# Side-chain replacements in a minibinder against an Ahrensia protease

A histidine marked the middle of the site on this target, a Zn-dependent protease from Ahrensia. Around it lay hydrophobic side chains and many acidic ones. A 63-residue minibinder met this surface mainly through its second helix. All structures and effects on binding described here were computed, not measured.

Target sequence: MAIEDTTKDWADRFAPDITTLEGIAHLAYAALPQEFRTLTANVPIHISEFPSEDITDDLGLESPFDILGLFEGEGASGKWTPGKKSSGNKLTLFRRAILDYWCENDETLHDIITHIIINELGMHYGLSEIQIADIENALD

Starting binder: MSEARRRELERKLRALRAQRAEVRRRIEALEGKDPPAYIRAVKRYRIISLFISLTEHQLRKHQ

Folding the sequences together gives this model.
Amino acid sequence: MAIEDTTKDWADRFAPDITTLEGIAHLAYAALPQEFRTLTANVPIHISEFPSEDITDDLGLESPFDILGLFEGEGASGKWTPGKKSSGNKLTLFRRAILDYWCENDETLHDIITHIIINELGMHYGLSEIQIADIENALD
Amino acid sequence: MSEARRRELERKLRALRAQRAEVRRRIEALEGKDPPAYIRAVKRYRIISLFISLTEHQLRKHQ
Repeated sequence: MAIEDTTKDWADRFAPDITTLEGIAHLAYAALPQEFRTLTANVPIHISEFPSEDITDDLGLESPFDILGLFEGEGASGKWTPGKKSSGNKLTLFRRAILDYWCENDETLHDIITHIIINELGMHYGLSEIQIADIENALD
Repeated sequence: MSEARRRELERKLRALRAQRAEVRRRIEALEGKDPPAYIRAVKRYRIISLFISLTEHQLRKHQ
């Protein structure tokens, strides 16, 4: 009975859509330490299906599945960031690549998206690799 | 997590770290010489770093 109930629940589900991933991203961001959220407060987080061909070509990626998220903008220090020529900071998560990673690995969507957010925003806002790792480990 | 899965993740992690080390060497060689190529290499370093972070998380979570 329990096995059949679980199977039936999945048989009627569609894959998580953009709206679902947006919700997960908002929850993941809200769970981050207050200091991190204050530092990164004005960065909109968007979901797209795939990166543009311009992004994949510019970064030398063999496949649009090779990147899970991309920060565009100057960050905190005005350092040059890859991607489009935009004056505003934004983080884009790539739904198809995220779902592909999710299918192949022993991770929840929440944890995958959390790690993307910490790594992309942390690095562009001046956190060291050690500080980023500390945040990731504290969330375990 | 099975021992076979742990070994697979450890192999993946070693490969990712080797790839990142190669990219780091490229970054060092490009510094001050070719700004577009330097910036692309830095971004590739960060992309690989994310996959390293996720792979390390799987190994910690499923010890």

All replacements were in the binder. Each mutant was compared with the parent sequence, meaning the best design up to that point.

## The acidic loop and the hydrophobic center

The first mutant combined Ile39Asp and Gln58Glu. Ile39 had no steady target contact, while Gln58 hydrogen-bonded to the target's Tyr101, Asn105 and Asp106 backbone. Predicted binding after these replacements was better than that of the starting binder, and the mutant became the parent sequence. Asp39 also stayed clear of the target. Glu58 kept the Asp106 backbone bond and added one from its own backbone to target Glu107, but brought negative charge near both acids. The contacts did not readily explain the gain.

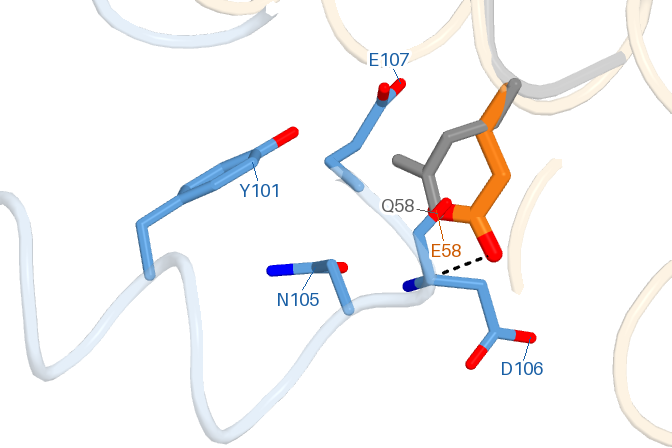
Gln58Glu near Tyr101, Asn105, Asp106 and Glu107, with the old side chain in gray, the new one in orange and target residues in blue. In every panel, a dashed line is a polar contact in that particular model; some don't hold up in repeat predictions, and the text doesn't count them.

Arg44Thr and Leu54Phe came next. Arg44 hydrogen-bonded to the backbone of target Leu59 and Gly60, and Leu54 rested against target Tyr101, Ile112 and His115. Relative to the parent sequence, the pair seemed to strongly disfavor the modelled complex. No reliable pose emerged. Threonine may have been too short to reach that backbone, or phenylalanine a poor fit for the leucine's space.

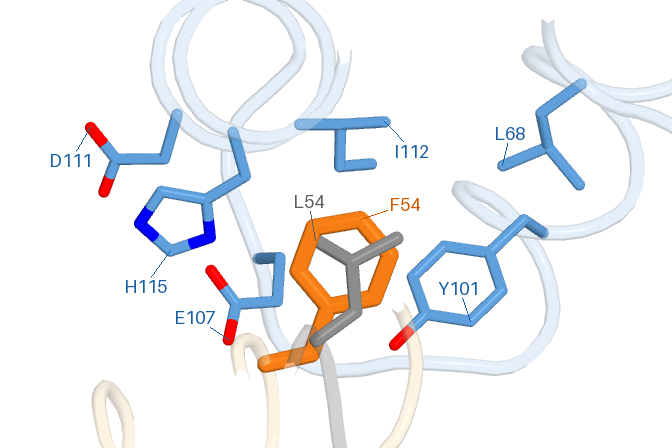
Leu54Phe among target Tyr101, Ile112 and His115.

Lys12Leu, Arg40Ala and Leu50Trp changed both helices. Lys12 only grazed target Tyr101 and Asn105, Arg40 leaned on target Asp58, and Leu50 nestled among target Leu68, His115, Ile116 and Asn119. When evaluated, this was predicted to be a far looser binder than the parent sequence. Its position on the target was uncertain. Crowding by the large indole ring was plausible, though the other replacements could have contributed.

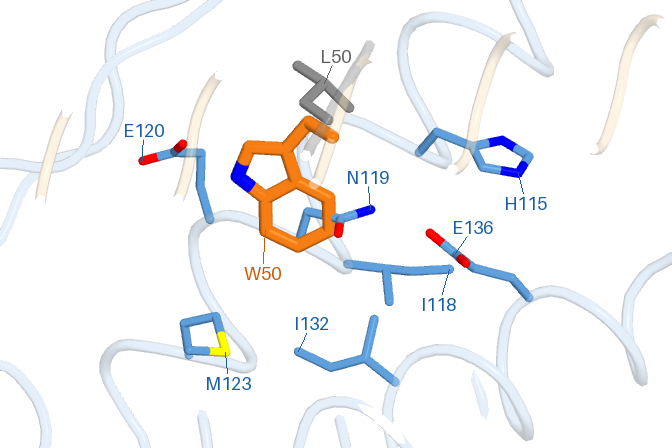
Leu50Trp, laid onto the parent's pose, near target His115, Asn119, Glu120 and Met123.

Leu50Met, Phe51Leu and Glu58Pro altered that central leucine, the ring lying against target Asp66, Leu68 and Tyr101, and the glutamate bonded to the target's acidic loop. The computed best guess was that they greatly weakened binding. The model found no convincing arrangement. Proline lacks a backbone amide hydrogen and may have distorted the helix, while leucine offered less packing surface than phenylalanine.

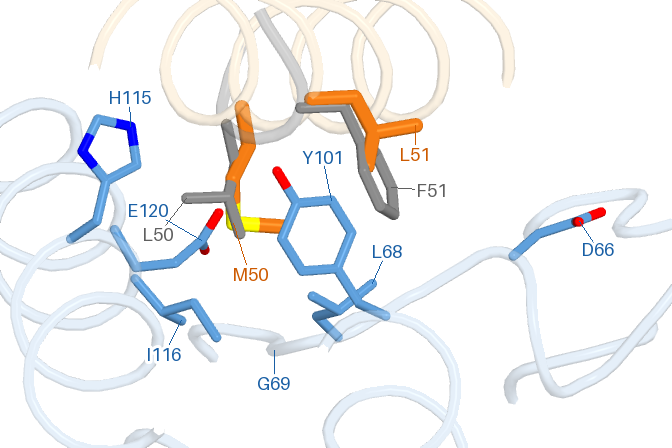
Leu50Met and Phe51Leu beside target Asp66, Leu68, Tyr101 and Ile116.

Tyr45Arg was paired with Glu58Leu. Tyr45 touched and hydrogen-bonded to target Glu129, and Glu58 held the backbone of target Asp106. This mutant was predicted to bind much more weakly than the parent sequence. Arg45 made no lasting contact, despite a charge that might have suited Glu129. Leu58 touched target Asn105 and Glu107 without hydrogen bonds, and binder Leu50 lost target Leu68 and His115. Removing polar anchors at separate spots probably loosened the packing between them.

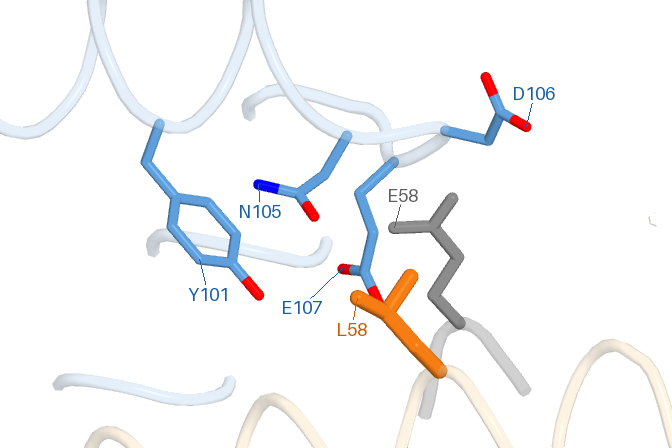
Glu58Leu beside target Tyr101, Asn105, Asp106 and Glu107.

## Around the target's His115

Arg5Tyr and Leu50Phe replaced an arginine hydrogen-bonded to target Asn105 and the leucine beside target His115 and Ile116. Predicted binding was far worse than that of the parent sequence. No dependable pose was found. As with tryptophan, an aromatic ring may have needed more room than position 50 offered, but the effect of Tyr5 could not be separated.

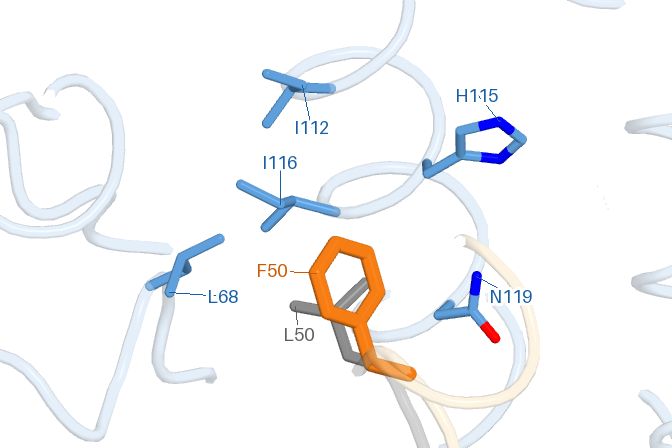
Leu50Phe near target Leu68, His115, Ile116 and Asn119.

Arg5Asn, His57Tyr and Arg60Glu were tried together. Arg5 bonded to target Asn105. His57 hydrogen-bonded to target Glu107 and Asp140 and lay against Asp111 and His115, while Arg60 bonded to target Asn137 and formed a salt bridge with Asp140. Compared with the parent sequence, these replacements appeared to strongly disfavor the modelled complex. The binder had no well-defined placement. Glu60 probably turned attraction into repulsion, and tyrosine may not have reproduced histidine's compact hydrogen bonding.

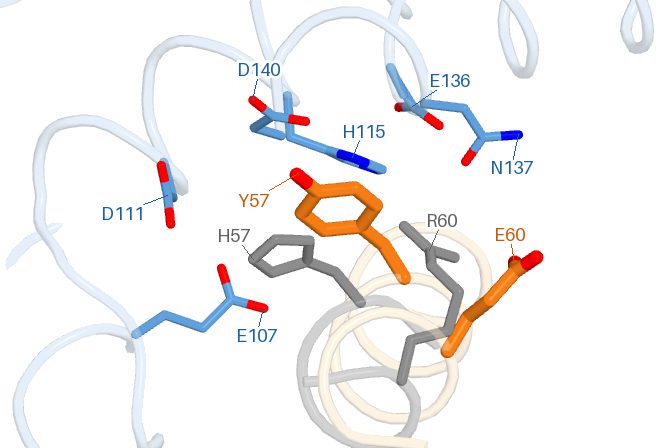
His57Tyr and Arg60Glu facing target Glu107, Asp111, Asn137 and Asp140.

The next mutant carried Arg44Gln, Leu50Phe and Ser53Lys. Arg44 reached the target backbone at Leu59 and Gly60, Leu50 sat against target Ile116, and Ser53 hydrogen-bonded to target Glu136. The result was expected to be a much looser binder than the parent sequence. Its pose was unresolved. Lysine's charge suited Glu136 in principle, but two enlarged side chains one helical turn apart may have held the helix off the surface.

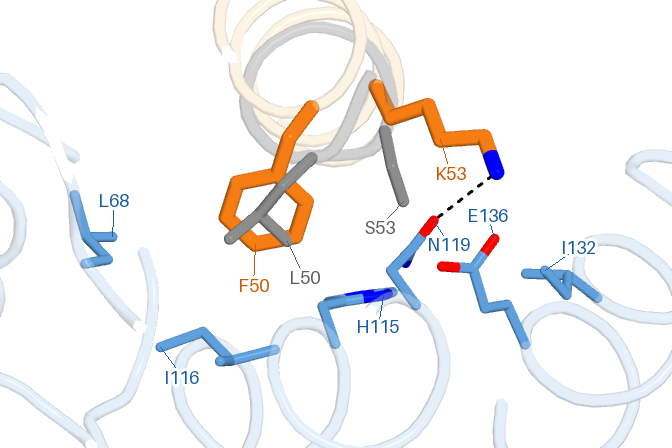
Leu50Phe and Ser53Lys near target His115, Ile116, Asn119 and Glu136.

## The Leu59 edge and the central packing

Arg24Asn, Arg44Trp and His57Gln replaced an arginine with no steady target contact, the arginine bonded to target Leu59 and Gly60, and the histidine between target Glu107 and Asp140. The prediction was that binding weakened greatly. No trustworthy complex was obtained. Tryptophan may have fitted poorly against the target backbone, and glutamine, though able to hydrogen-bond, lacked histidine's flat packing face.

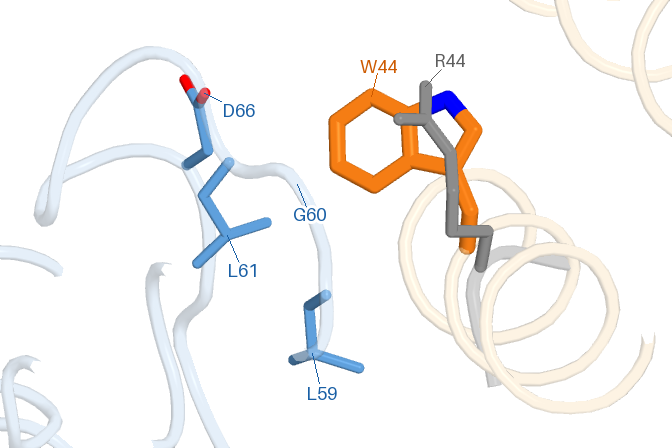
Arg44Trp beside target Leu59, Gly60, Leu61 and Asp66.

Arg44His and Ile47Met changed the same backbone-binding arginine and an isoleucine touching target Ile67. This mutant was computed to bind about as strongly as the parent sequence, which was retained. His44 kept the bond to the target's Leu59 backbone, and Met47 reached target Leu61 as well as Ile67. A hydrogen-bond donor and a flexible hydrophobic chain apparently covered much the same roles as the originals.

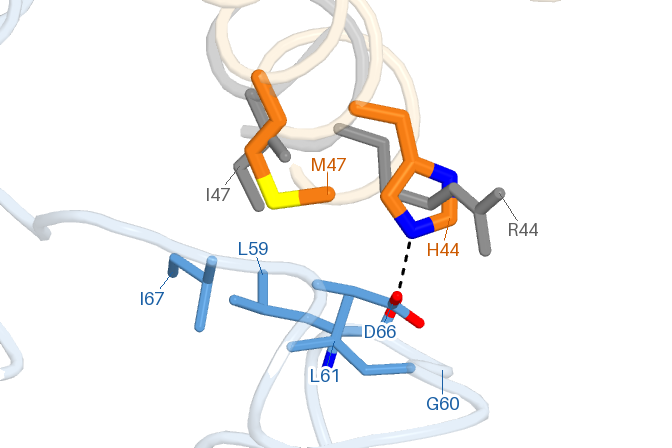
Ile47Met and Arg44His near target Leu59, Gly60, Leu61 and Ile67.

Arg44His returned with Ile47Val and Leu54Glu. In the parent sequence, Arg44 bonded to the target backbone, Ile47 touched target Ile67, and Leu54 met target Tyr101, Ile112 and His115. Modelled binding was far worse than the parent's, with no credible pose. Since His44 had been tolerated alongside Met47, suspicion fell on the other replacements, especially Glu54, which would put a charge against hydrophobic side chains.

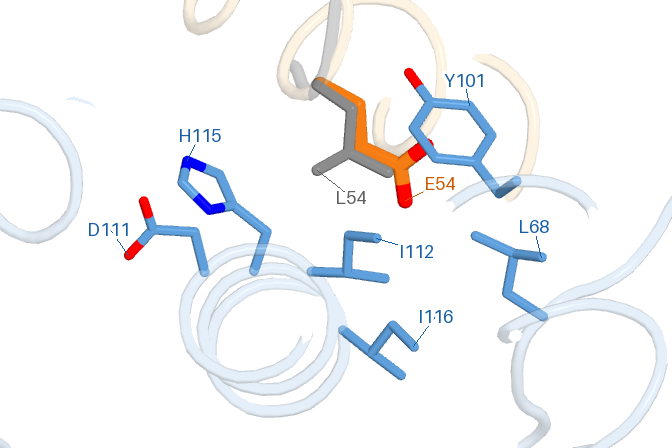
Leu54Glu, laid onto the parent's pose, among target Tyr101, Asp111, Ile112 and His115.

## The acidic rim

Arg5Lys, Phe51Arg and His57Arg replaced the partner of target Asn105, the ring against target Asp66, Leu68 and Tyr101, and the histidine bonded to target Glu107 and Asp140. Relative to the parent sequence, they seemed to disfavor the predicted complex. The binder shifted, with salt bridges from Lys5 to target Glu104 and from Arg57 to target Glu107 and Glu136. Arg51 retained only target Leu68, and binder Tyr45 lost its bond to target Glu129. The added charge pairs apparently could not offset the lost fit.

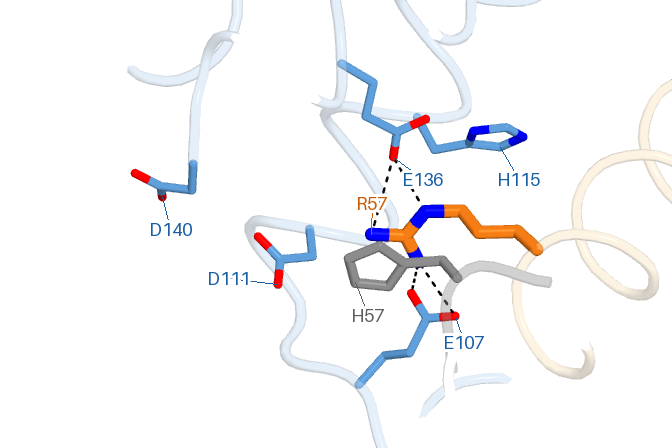
His57Arg among target Glu107, Asp111, His115, Glu136 and Asp140.

Arg40Asn accompanied Glu58Leu. Arg40 had leaned on target Asp58, and Glu58 had bonded to the target's acidic loop. On evaluation, the mutant was predicted to be a looser binder than the parent sequence. Asn40 bonded to the target's Asp58 backbone and touched Leu59. Leu58 again made no hydrogen bonds, and again binder Leu50 lost target His115 and binder His57 lost packing against target Glu107. The repetition suggested that leucine at 58 unsettled neighboring contacts.

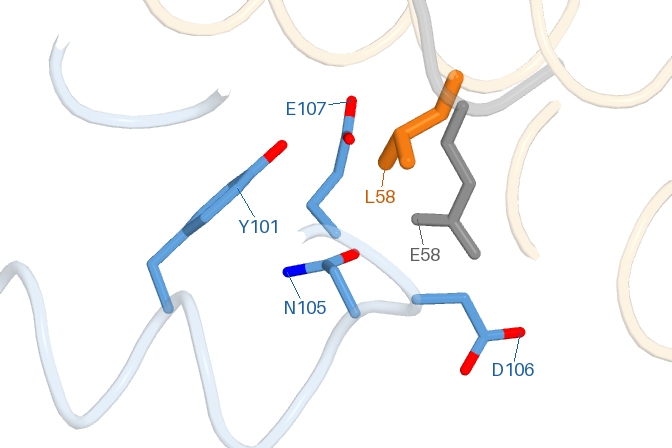
Glu58Leu next to target Asn105, Asp106 and Glu107.

Lys43Glu and Ser53Ile changed a lysine resting on target Leu59 and the serine bonded to target Glu136. The computed estimate was that binding stayed about the same, so the parent sequence remained. Glu43 touched target Leu59 and Leu70 but approached the like charge of Glu120. Ile53 traded the hydrogen bond for packing against target His115 and Glu136. Extra packing may have balanced the polar costs.

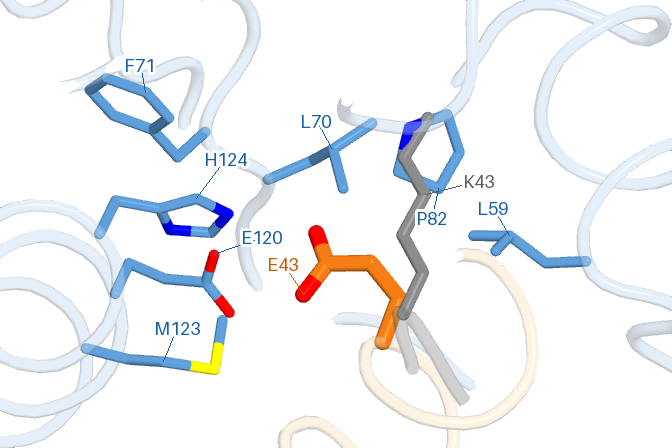
Lys43Glu near target Leu59, Leu70 and Glu120.

Arg44Val and His57Glu removed the donors to the target's Leu59–Gly60 backbone and to its Glu107 and Asp140. This mutant was predicted to bind far more weakly than the parent sequence. The model could not place it with confidence. Valine has no side-chain donor, and Glu57 would probably have been repelled by the surrounding carboxylates.

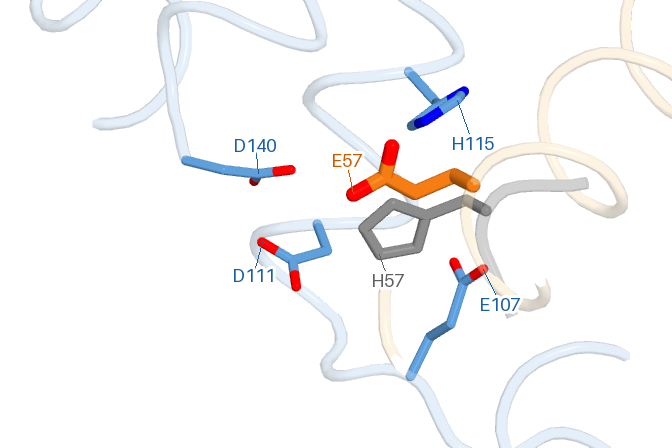
His57Glu facing target Glu107, Asp111, His115 and Asp140.

Tyr45Glu, His57Phe and Glu58Phe replaced residues hydrogen-bonded, respectively, to target Glu129, to Glu107 and Asp140, and to the acidic loop's backbone. Expected binding was much worse than that of the parent sequence. Glu45 had no steady contact. Phe57 lay against target His115 and Glu136, and Phe58 against target Glu107, Asp111 and Ile112, while binder Ser53 and Arg60 also lost hydrogen bonds. Nonpolar rings likely covered acidic groups without satisfying them.

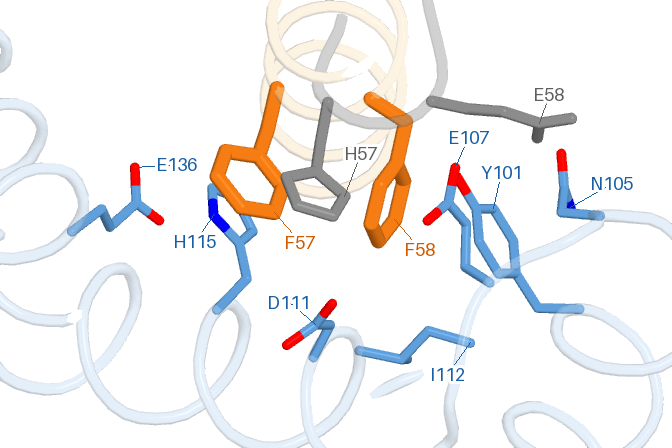
Glu58Phe and His57Phe near target Glu107, Asp111, Ile112, His115 and Glu136.

## Facing the target's Asp58 and Ile116

Asp39Val, Arg40Lys and Leu50Val were combined. Asp39 had no steady target contact, Arg40 touched target Asp58, and Leu50 met target Leu68, His115, Ile116 and Asn119. Relative to the parent sequence, these replacements seemed to strongly favor the modelled complex, and they were carried forward.

Val39 remained out of contact, Lys40 bonded to the target's Asp58 backbone and touched Leu59, and Val50 packed only against target Ile116. Elsewhere, binder Arg24 gained a salt bridge to target Glu129, Lys43 reached target Leu70, and Tyr45 reached target Met123, although contacts with target Gly60 and His124 were lost. The smaller valine may have let the helix settle more comfortably, consistent with the poor showing of mutants bearing Trp, Phe or Met there. No mutant isolated that effect.

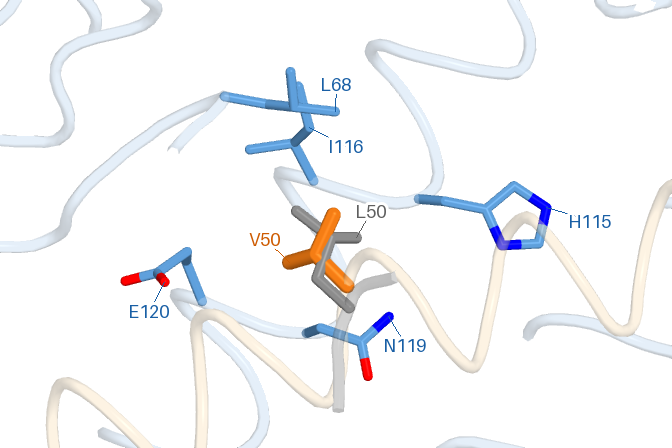
Leu50Val near target Leu68, His115, Ile116 and Asn119.

## What the target wants

That mutant was the best design overall, with a confidently modelled interface and far better predicted binding than the starting binder. Its net replacements were Ile39Val, Arg40Lys, Leu50Val and Gln58Glu.

Final binder: MSEARRRELERKLRALRAQRAEVRRRIEALEGKDPPAYVKAVKRYRIISVFISLTEHELRKHQ

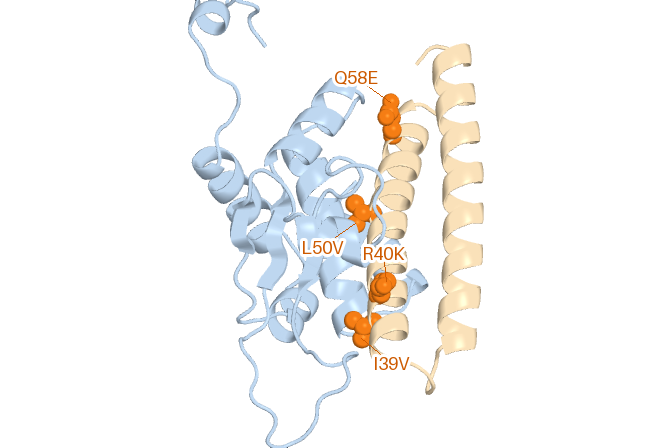
The final complex, with the target in pale blue, the binder in pale orange and side chains that differ from the start as orange spheres.

Every mutant carried several replacements, so preferences at single positions remain inferences. The predictions favor a closely fitted hydrophobic center on the binder: small Val50 against target Ile116, aromatic Phe51 against Leu68 and Tyr101, Leu54 against Ile112 and His115, and isoleucine or methionine at 47 against Ile67.

Around that center, they favor binder His57 bonded to target Glu107, Glu58 beside the acidic loop, and Tyr45 bonded to target Glu129. Basic side chains at binder positions 24, 46, 60 and 61 pair with target Glu129, Glu120, Asp140 and Glu107, respectively. Binder positions 43 and 53 appear more tolerant, while 44 fared acceptably only as arginine or histidine.

The predictions argue against extra bulk at binder positions 50 and 54, charge at 51 or 54, acids at 57 or 60, and nonpolar residues or proline at 58. On this acidic target, they favor preserving the central fit over adding positive charge at its expense.